# An antibody Fv against a Marichromatium Rap1a immunity protein domain

The binder covered a surface of helices and loops on the Rap1a immunity protein domain-containing protein from Marichromatium. Hydrophobic side chains there lay between an acidic stretch and a basic region that included the C-terminus.

Target sequence: MRSTPSLRQRLLTACLLPLLAAPALALERQDFDYETTRNLYNICSVPSGDAHAMTAALACRAFIEATMQYHDAVSAHEALEPLVCHPPKATLADAQAAFLDWAGKHADEGSLMDEVPVKGVVRALAERYPCR

Starting Fv: VH: QVQLQQSDAELVKPGASVKISCKASGYTYDFYAIHWVKQKPEQGLEWIGYIFPDFGITKYNEKFKGKATLTADKSSSTAYMQLNSLTSEDSAVYFCKMGIKGYWGQGTTLTVSS VL: DIVMTQSQKFMSTSLGNRVSVTCKASQNVGNSVAWFQQKPGQSPKTLIYSASSRASGVPDRFTGSGSGTDFTLTINNVQSEDLAEYFCQQSWDGPRTFGGGTKLEIK

Backbone model:
Amino acid sequence: MRSTPSLRQRLLTACLLPLLAAPALALERQDFDYETTRNLYNICSVPSGDAHAMTAALACRAFIEATMQYHDAVSAHEALEPLVCHPPKATLADAQAAFLDWAGKHADEGSLMDEVPVKGVVRALAERYPCR
Amino acid sequence: QVQLQQSDAELVKPGASVKISCKASGYTYDFYAIHWVKQKPEQGLEWIGYIFPDFGITKYNEKFKGKATLTADKSSSTAYMQLNSLTSEDSAVYFCKMGIKGYWGQGTTLTVSS
Amino acid sequence: DIVMTQSQKFMSTSLGNRVSVTCKASQNVGNSVAWFQQKPGQSPKTLIYSASSRASGVPDRFTGSGSGTDFTLTINNVQSEDLAEYFCQQSWDGPRTFGGGTKLEIK
């Protein structure tokens, strides 16, 4: 009697699907060194139920806010072309969502994700809020 | 003190391509654009586009899409403009510029002659 | 594209006089206007940005004014080194566009 392929096939499929669908980001102490855009992505991706959710949320928002303030201040005071043109109603939460969306799309691109996190935030916001 | 040093004048045949360089020095910021401007003799100025060298982000005047390609090498702080399929209409002085305050390169004269 | 119009191609004046170079935008451009000076055989030099801000090293006898569609570069106490062509530029929207230029001659 040849083995029924349905049982083996179902078991193999079930075992492989969880491994392929595990996008869970493990927050590590080194993520708070802010060396790479991936470090910031890990911080900003911590789910609200995580034991570190409050700390990660504050760190993420502080970093994005500081990046935005620096970009805007330098562009204005040095009369440089801005990379990002925020609409007046854009919130910090909107900026975080833009970064998460951008970083998620580029998660496998080491050339982008290994850059310093200021550049990742700027790339994400420049895509979401381009200057006319 | 910011300085923009452009490559030397070029004399080329129609149909060729040329790549003009603009090396920036004396700056301390990573978030700057290099703009490119065309000036024909006895004529006004035309904006070609810009590039942010550290990001590779560009914007083009639609008139120059397909004619000009802007690139940069962030390790050498150098922006490049390649002009393709050259004709006599491309003969001009080309300037690079950083910032709104007016850090201009010295200009690169391109002559396209049969 | 936004058209920038400098209606006077040539202007003539004497040393010490005041001249005004005008520029009109085809639509509202806020204060996103710059003025450039170009002497013969030289690169342009930024005089004014954001309609009224003087670039570093520009003498205070150069002033910019206006907003929206009508802009003016005023040169007080004209000096011999002010012999040049003057261009306006908008950076409000679309491709940056320049005025056609105004050549200042000194009698």
């Amino acid at each position: 009697m040849r083995s029924t392929p349905s049982l083996r096939q179902r078991l193999l499929t079930a075992c492989l699907l969880p491994l392929l669908a595990a996008p869970a980001l493990a927050l590590e102490r080194q993520d708070f060194d802010y060396e790479t855009t991936r470090n910031l992505y890990n911080i900003c991706s911590v789910p609200s139920g995580d034991a570190h959710a409050m700390t990660a949320a504050l760190a993420c928002r502080a970093f994005i806010e500081a990046t935005m303030q620096y970009h805007d201040a330098v562009s204005a005071h040095e009369a440089l072309e801005p990379l990002v043109c925020h609409p007046p109603k854009a919130t910090l939460a909107d900026a975080q969502a833009a970064f998460l969306d951008w970083a998620g799309k580029h998660a496998d691109e080491g050339s982008l994700m290994d850059e310093v996190p200021v550049k990742g935030v700027v790339r994400a916001l420049a895509e979401r809020y381009p200057c006319r | 003190q910011v300085q923009l040093q452009q490559s030397d004048a070029e004399l080329v045949k129609p149909g060729a391509s040329v790549k003009i360089s603009c090396k920036a020095s004396g700056y301390t910021y990573d978030f700057y654009a290099i703009h490119w401007v065309k000036q024909k003799p006895e004529q006004g100025l035309e904006w070609i586009g810009y590039i942010f060298p550290d990001f590779g982000i560009t914007k083009y005047n639609e008139k120059f899409k397909g004619k000009a390609t802007l690139t940069a090498d962030k390790s050498s702080s150098t922006a490049y403009m390649q002009l393709n399929s050259l004709t006599s209409e491309d003969s001009a002085v080309y300037f690079c510029k950083m910032g709104i305050k007016g850090y201009w390169g010295q200009g690169t004269t391109l002559t396209v002659s049969s | 594209d936004i058209v920038m119009t400098q209606s006077q191609k040539f202007m003539s004046t004497s040393l010490g006089n005041r001249v005004s170079v005008t520029c009109k935008a085809s639509q509202n451009v806020g204060n996103s206007v710059a003025w450039f000076q170009q002497k013969p055989g030289q690169s342009p030099k930024t005089l004014i940005y954001s309609a009224s801000s003087r670039a570093s090293g520009v003498p205070d006898r150069f002033t910019g004014s206006g907003s929206g569609t009508d802009f003016t570069l005023t040169i007080n106490n004209v000096q011999s080194e002010d012999l040049a062509e003057y261009f306006c530029q908008q950076s409000w929207d679309g491709p940056r566009t320049f005025g056609g230029g105004t050549k200042l001659e000194i009698k």

Numbering is sequential along each chain. At the start, heavy-chain Phe31 and Phe55 rested against target Leu83 and Val122, heavy-chain CDR-H3 met target Ala79, and light-chain Arg96 formed a salt bridge with target Glu81. All structures and outcomes here were computed rather than measured, so real binding may differ. Each design was built on the best one so far, called the incumbent.

## Heavy-chain Tyr32Ser and Gly99Val

Applied to the starting Fv, these substitutions were predicted to be severely detrimental to binding. Tyr32 in CDR-H1 had grazed target Leu80, and Gly99 in CDR-H3 had grazed target Ala79 and Leu80. The variant could not be placed reliably. Valine may have crowded a space suited to glycine, but neither substitution was tested alone.

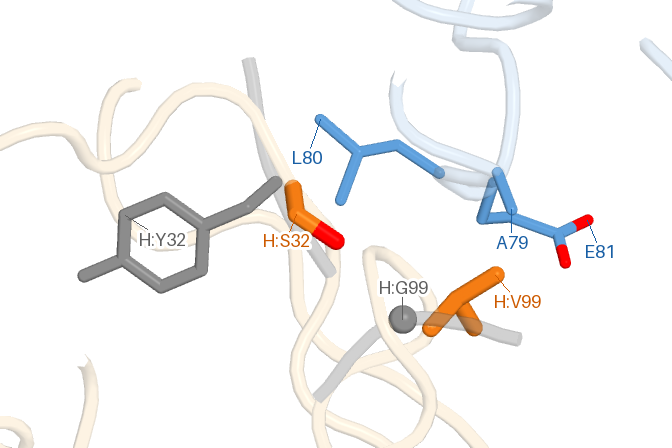
Heavy-chain Gly99Val and Tyr32Ser laid onto the earlier pose, with old side chains gray, new ones orange, and target Ala79, Leu80 and Glu81 blue. In every panel, a dashed line is a polar contact in that particular model; a bond that most other predictions lack is treated as absent in the text.

## Heavy-chain Tyr29His and Ile57Trp, light-chain Asp93Tyr

This variant was modelled as engaging the target far less strongly than the incumbent. Tyr29 in CDR-H1 had lain against target Val74 and Glu78, Ile57 in CDR-H2 had skimmed target Leu83 and Ala126, and Asp93 in CDR-L3 had met target Arg132. No dependable structure emerged to show which change did the harm.

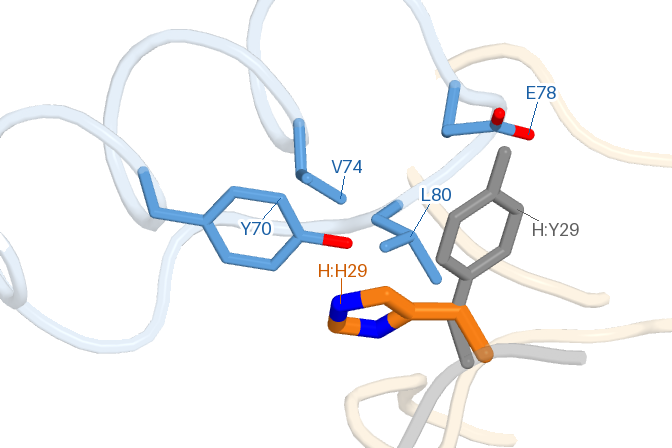
Heavy-chain Tyr29His with target Tyr70, Val74, Glu78 and Leu80.

## Heavy-chain Tyr29Phe and Phe52His, light-chain Asp93Phe

Once these were introduced, predicted binding became neither tighter nor weaker, and the incumbent stayed. Phe29 made no lasting contact, His52 in CDR-H2 kept target Leu83 but left Glu81, and Phe93 still met target Arg132. Heavy-chain Phe31 lost target His71 and Leu83, while heavy-chain Tyr32 and Ile57 settled against target Leu80 and Leu83, respectively. The gains and losses may have cancelled.

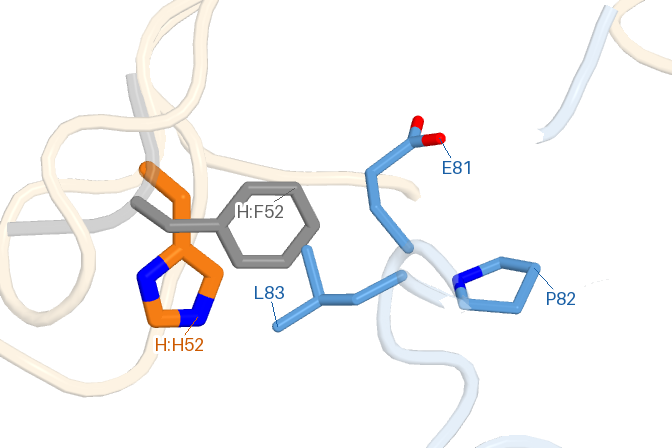
Heavy-chain Phe52His with target Glu81, Pro82 and Leu83.

## Heavy-chain Tyr50Val and Phe52Tyr

The call for this pair was that predicted binding fell sharply. Both original CDR-H2 rings had leaned on target Glu81, with Phe52 also reaching target Leu83. The variant's placement was uncertain. Shrinking residue 50 may have removed support beside the glutamate, although its effect was not isolated.

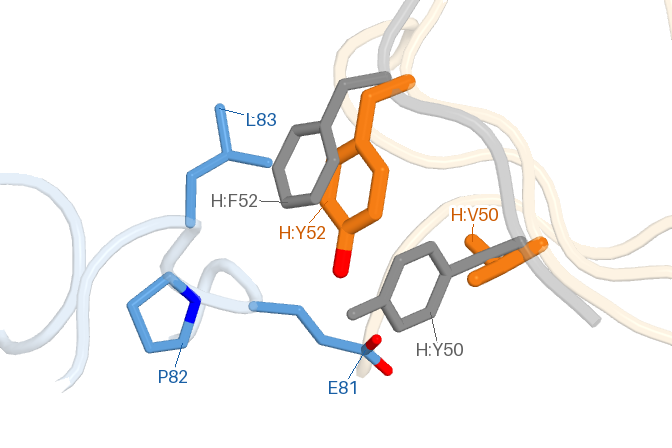
Heavy-chain Phe52Tyr and Tyr50Val with target Glu81, Pro82 and Leu83.

## Heavy-chain Tyr29Asn and Phe52Leu

Assessed by computation, this design fell far short of the incumbent. It removed the rings that had met target Val74 and Glu78 from position 29 and target Glu81 and Leu83 from position 52. Lost aromatic surface was a plausible cause, but no reliable complex was available to confirm it.

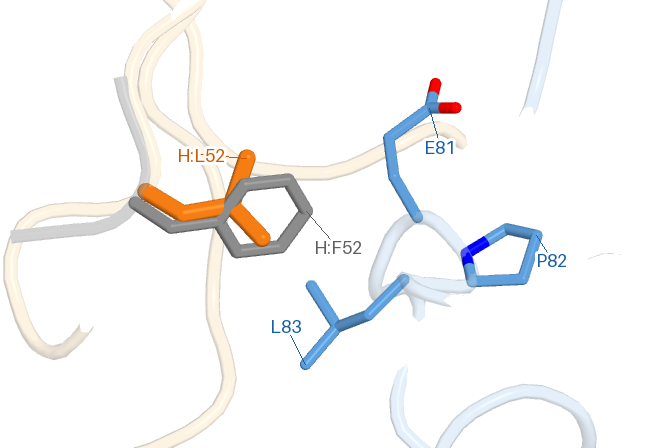
Heavy-chain Phe52Leu with target Glu81, Pro82 and Leu83.

## Heavy-chain Tyr32Val, light-chain Trp92Tyr and Pro95Thr

Together, these were predicted to be highly detrimental to binding. Tyr32 had only brushed target Leu80. In CDR-L3, Trp92 had brushed target Arg132, and Pro95 had made no stable contact. Such slight contacts did not explain why the variant found no clear binding position, though losing proline could have loosened the loop.

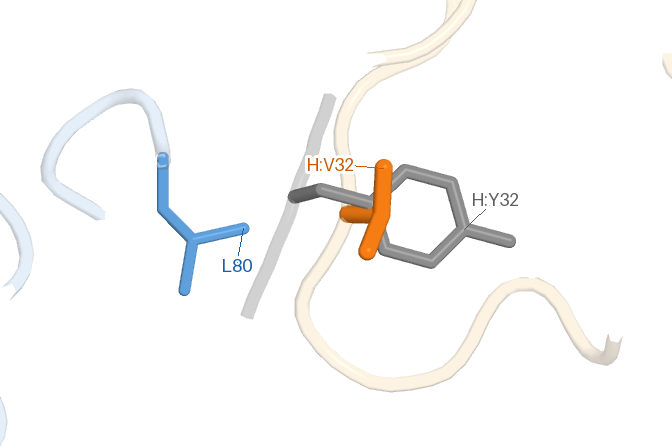
Heavy-chain Tyr32Val with target Leu80.

## Heavy-chain Tyr32Val and Ile100Leu

This variant was predicted to engage the target more strongly, and it became the incumbent. Val32 nestled against target Leu80, which tyrosine had hardly reached. Leu100 in CDR-H3 kept the backbone-to-backbone hydrogen bond and packing with target Ala79, and extended to Leu80 and Glu81. Heavy-chain Lys101 gained a salt bridge to target Glu78, while heavy-chain Tyr29 exchanged contact with that glutamate for target Leu80.

The aliphatic pair appeared to fit this target loop more closely. Because Val32 was acceptable here, the preceding failure more likely involved the light-chain substitutions.

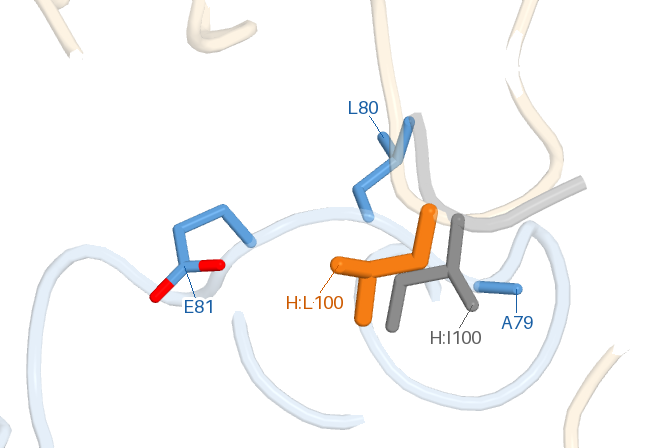
Heavy-chain Ile100Leu with target Ala79, Leu80 and Glu81.

## Heavy-chain Asp30Ile and Phe52Tyr, light-chain Trp92Tyr

With these introduced, the Fv became a tighter predicted binder, and all three were carried forward. Tyr52 stayed against target Leu83 and added hydrogen bonds to the backbone of target Glu81 and Pro82, presumably through the hydroxyl that phenylalanine lacks. Ile30 in CDR-H1 lightly touched target Lys119 and Tyr92 lay against target Arg132, where neither predecessor had held a steady contact in the incumbent.

Heavy-chain Tyr29 also gained a hydrogen bond to target Glu78, while heavy-chain Ala33 and Tyr50 eased away from target Glu81. Credit could not be divided, but the result cast suspicion on Tyr50Val in the earlier design containing Tyr52.

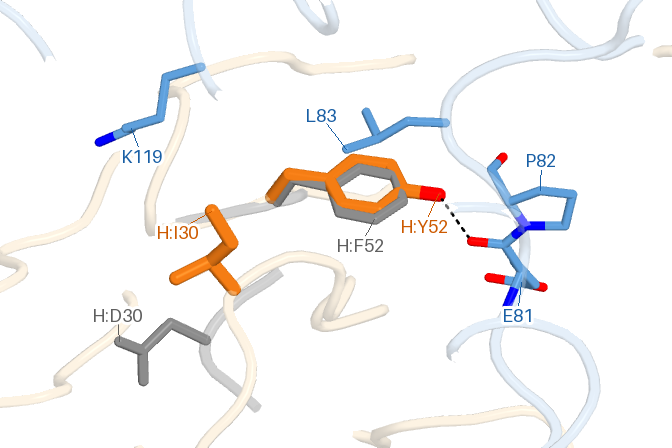
Heavy-chain Phe52Tyr and Asp30Ile with target Glu81, Pro82, Leu83 and Lys119.

## Heavy-chain Tyr29Leu, light-chain Asp93Asn and Gly94Leu

Here the call was that predicted binding went down. Leu29 still contacted target Val74 and Glu78 but lost tyrosine's hydrogen bond. Neutral Asn93 gave up the salt bridge to target Arg132, while Leu94 made a new contact with that arginine. The added packing apparently did not repay the lost polar interactions.

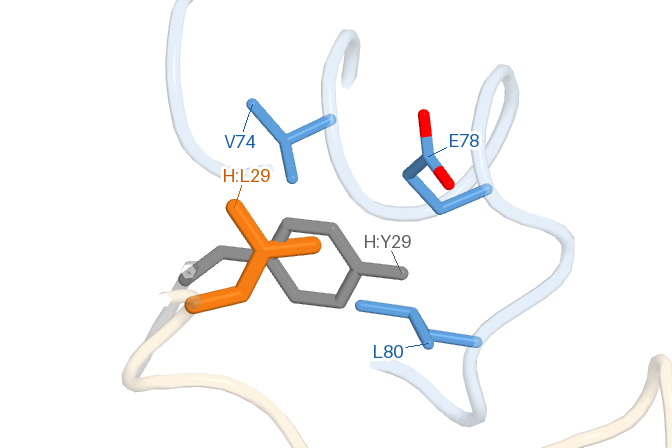
Heavy-chain Tyr29Leu with target Val74, Glu78 and Leu80.

## Heavy-chain Tyr29Leu, light-chain Tyr92Asn

In the computed assessment, this pair greatly underperformed the incumbent. This time Leu29 held no lasting contact with the target, and Asn92 scarcely reached target Arg132. Since leucine had kept its packing in the previous design, losing the ring at light-chain position 92 may have helped shift the binder.

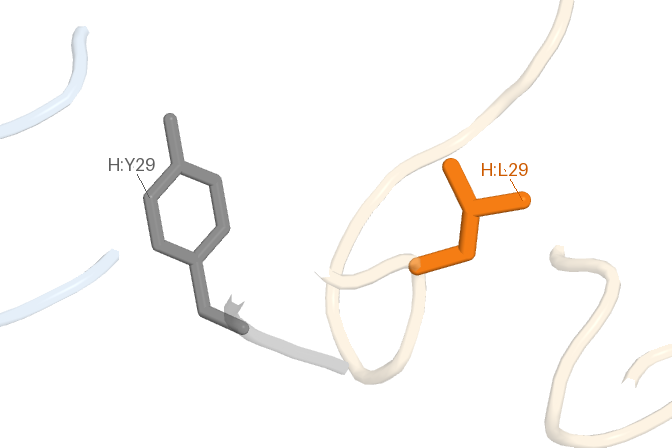
Heavy-chain Tyr29Leu, with the old binder laid onto the new pose and no target residue close enough to draw.

## Heavy-chain Ala33Asn, light-chain Ser91Tyr and Gly94Ser

Applied together, these were predicted to benefit binding, and the design became the incumbent. Asn33 in CDR-H1 grazed target Glu81 as alanine had. In CDR-L3, Tyr91 lost serine's faint contact with that glutamate, and Ser94 just reached target Arg132.

Elsewhere, heavy-chain Lys59 gained a hydrogen bond to the backbone of target Cys131, and heavy-chain Tyr29 lost its bond to target Glu78. The contacts offered little explanation for the gain, which may have come indirectly from loop shape.

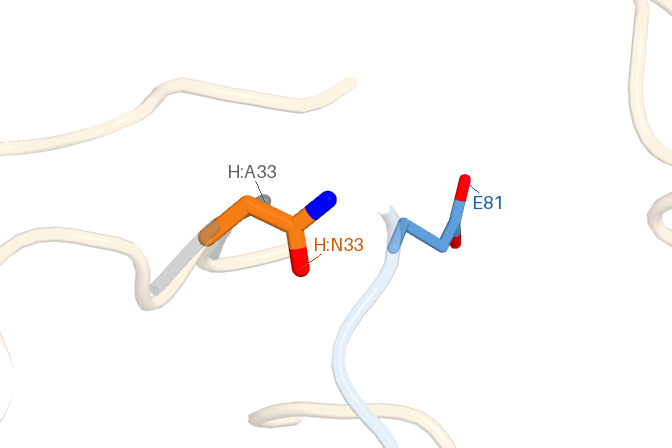
Heavy-chain Ala33Asn with target Glu81.

## Heavy-chain Ile30Leu and Phe55Gly

This variant was expected to engage the target much less strongly than the incumbent. Ile30 had rested on target Lys119, and Phe55 in CDR-H2 had spanned target Leu83, Lys119, Val122 and Arg123. The new complex was unresolved, but stripping the ring from that patch seemed a likelier cause than exchanging similar aliphatic residues.

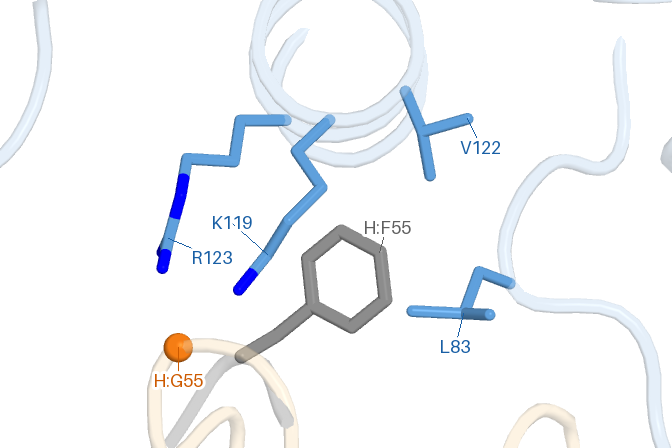
Heavy-chain Phe55Gly laid onto the earlier pose, with target Leu83, Lys119, Val122 and Arg123.

## Heavy-chain Val32Tyr and Leu100Ile, light-chain Tyr92Trp

Once these starting residues were restored, the Fv became a weaker predicted binder. Ile100 matched leucine's contacts with target Ala79, Leu80 and Glu81, and Trp92 still lay against target Arg132. Only Tyr32 clearly lost packing, at target Leu80, which suggested without proving that valine was the better fit there.

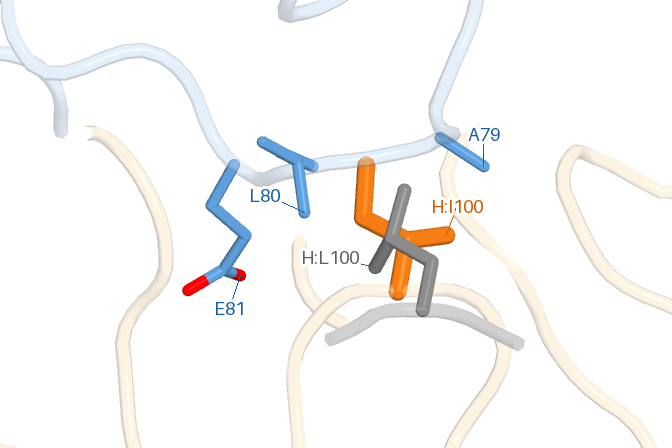
Heavy-chain Leu100Ile with target Ala79, Leu80 and Glu81.

## Heavy-chain Tyr29Pro and Asp54Leu, light-chain Arg96Lys

The prediction for this set was that binding went far down. Tyr29 had covered target Val74 and Glu78, and Asp54 in CDR-H2 had made a backbone hydrogen bond to target Lys119. Arg96 in CDR-L3 had linked target Glu81 and the backbone of Arg132. No trustworthy arrangement was found. Lysine keeps the charge but may not bridge both sites, and proline may have distorted CDR-H1.

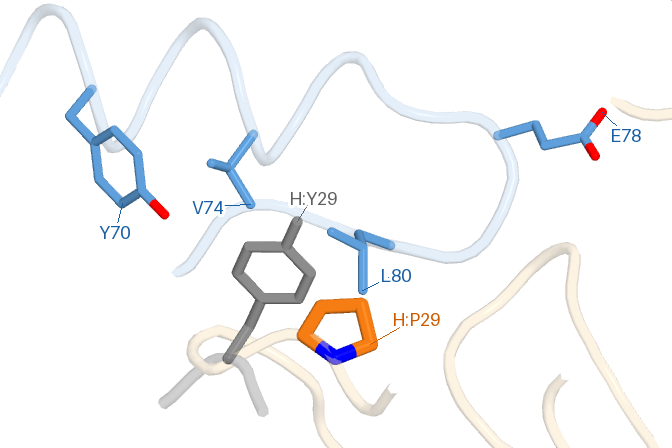
Heavy-chain Tyr29Pro with target Tyr70, Val74, Glu78 and Leu80.

## Heavy-chain Val32Leu and Phe55Asp

When modelled, this design performed far below the incumbent and could not be positioned with confidence. Leucine added bulk where Val32 had fitted against target Leu80. Aspartate might seem suited to target Lys119 and Arg123, but Phe55 had also covered the nonpolar Leu83 and Val122 beside them. As with glycine, lost hydrophobic packing was the probable cost.

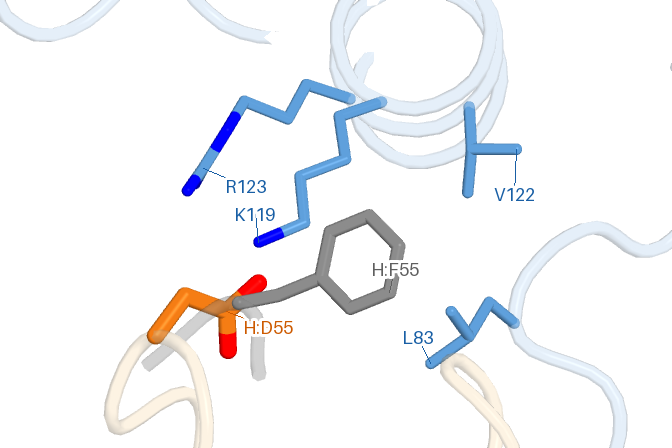
Heavy-chain Phe55Asp with target Leu83, Lys119, Val122 and Arg123.

## Heavy-chain His35Arg, Tyr52Phe and Ile57Gly

This variant's computed engagement was far weaker than the incumbent's. Arg35 in CDR-H1 replaced histidine's hydrogen bond to target Glu81 with a salt bridge. Phe52 kept target Leu83 but lost the bonds to the backbone of target Glu81 and Pro82, and Gly57 gave up slight contacts with target Leu83 and Ala126. The missing hydroxyl, a looser CDR-H2 or arginine's bulk could each have outweighed the new charge pair.

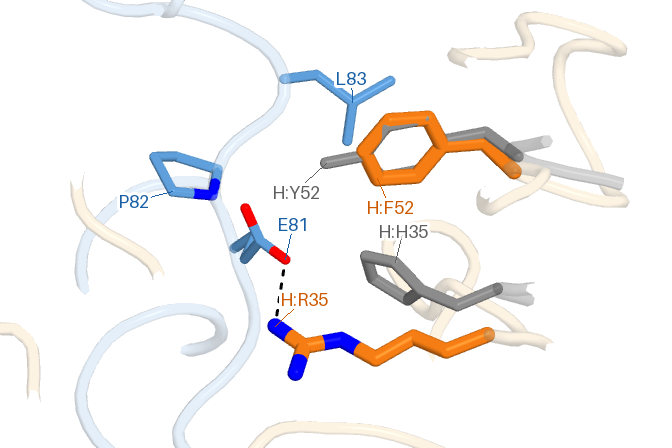
Heavy-chain Tyr52Phe and His35Arg with target Glu81, Pro82 and Leu83.

## Heavy-chain Tyr50Lys, light-chain Tyr92Gly

With this pair introduced, the Fv became a much weaker predicted binder. Lys50 formed a salt bridge with target Glu81, but Gly92 retained only a trace of contact with target Arg132. Heavy-chain Phe31 and Val32 lost their packing against target Leu83 and Leu80, respectively. New contacts from heavy-chain Ile57 and Lys101 apparently did not compensate.

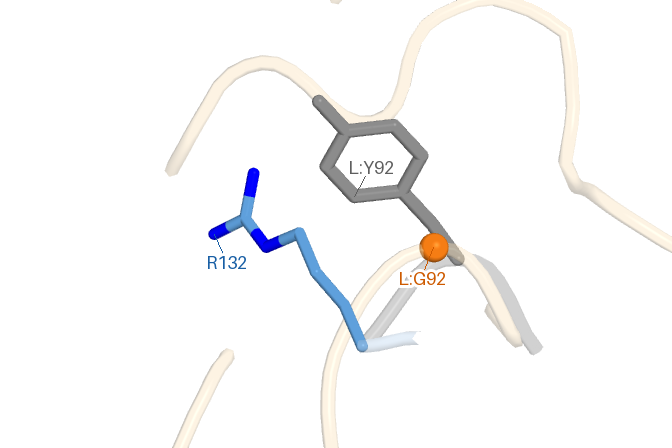
Light-chain Tyr92Gly with target Arg132.

## The final design

The best design was the one that added heavy-chain Ala33Asn and light-chain Ser91Tyr and Gly94Ser. It also carried heavy-chain Asp30Ile, Tyr32Val, Phe52Tyr and Ile100Leu, and light-chain Trp92Tyr. It was predicted to bind far better than the start, with a confidently modelled interface.

Final Fv: VH: QVQLQQSDAELVKPGASVKISCKASGYTYIFVNIHWVKQKPEQGLEWIGYIYPDFGITKYNEKFKGKATLTADKSSSTAYMQLNSLTSEDSAVYFCKMGLKGYWGQGTTLTVSS VL: DIVMTQSQKFMSTSLGNRVSVTCKASQNVGNSVAWFQQKPGQSPKTLIYSASSRASGVPDRFTGSGSGTDFTLTINNVQSEDLAEYFCQQYYDSPRTFGGGTKLEIK

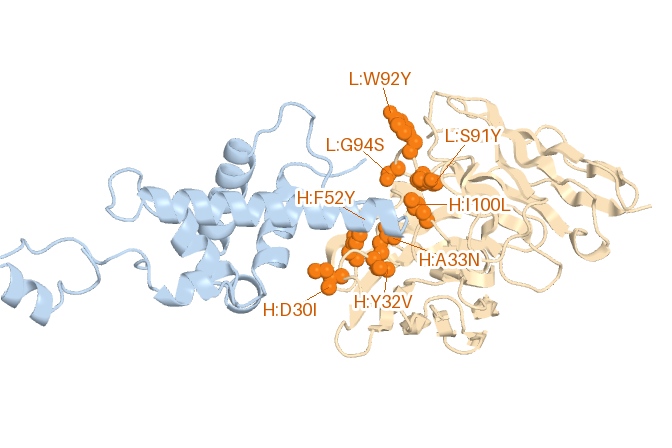
The whole final complex, with the target pale blue, the binder pale orange and side chains that differ from the start as orange spheres.

## What this target wants from a binder

The predictions favored hydrophobic rings over target Leu83 and Val122, supplied by heavy-chain Phe55 and the never-varied Phe31. Along target Ala79 to Pro82, they favored a compact valine at heavy-chain 32, an aliphatic residue at 100, and a tyrosine at 52 able to bond to the target backbone. Heavy-chain Tyr29 covered target Val74 and Glu78, and only its phenylalanine replacement appeared in a design that held level.

Target Glu81 was well served by heavy-chain His35 and light-chain Arg96. At the target's C-terminal Arg132, the favored partners were an aromatic residue at light-chain 92, aspartate at light-chain 93, and heavy-chain Lys59 bonding to the backbone.

The predictions disfavored designs that removed the ring at heavy-chain 50, 52 or 55 or at light-chain 92, and extra salt bridges to target Glu81 did not rescue designs that lost packing or hydrogen bonds. Because every design combined substitutions, these preferences for single positions remain inferences.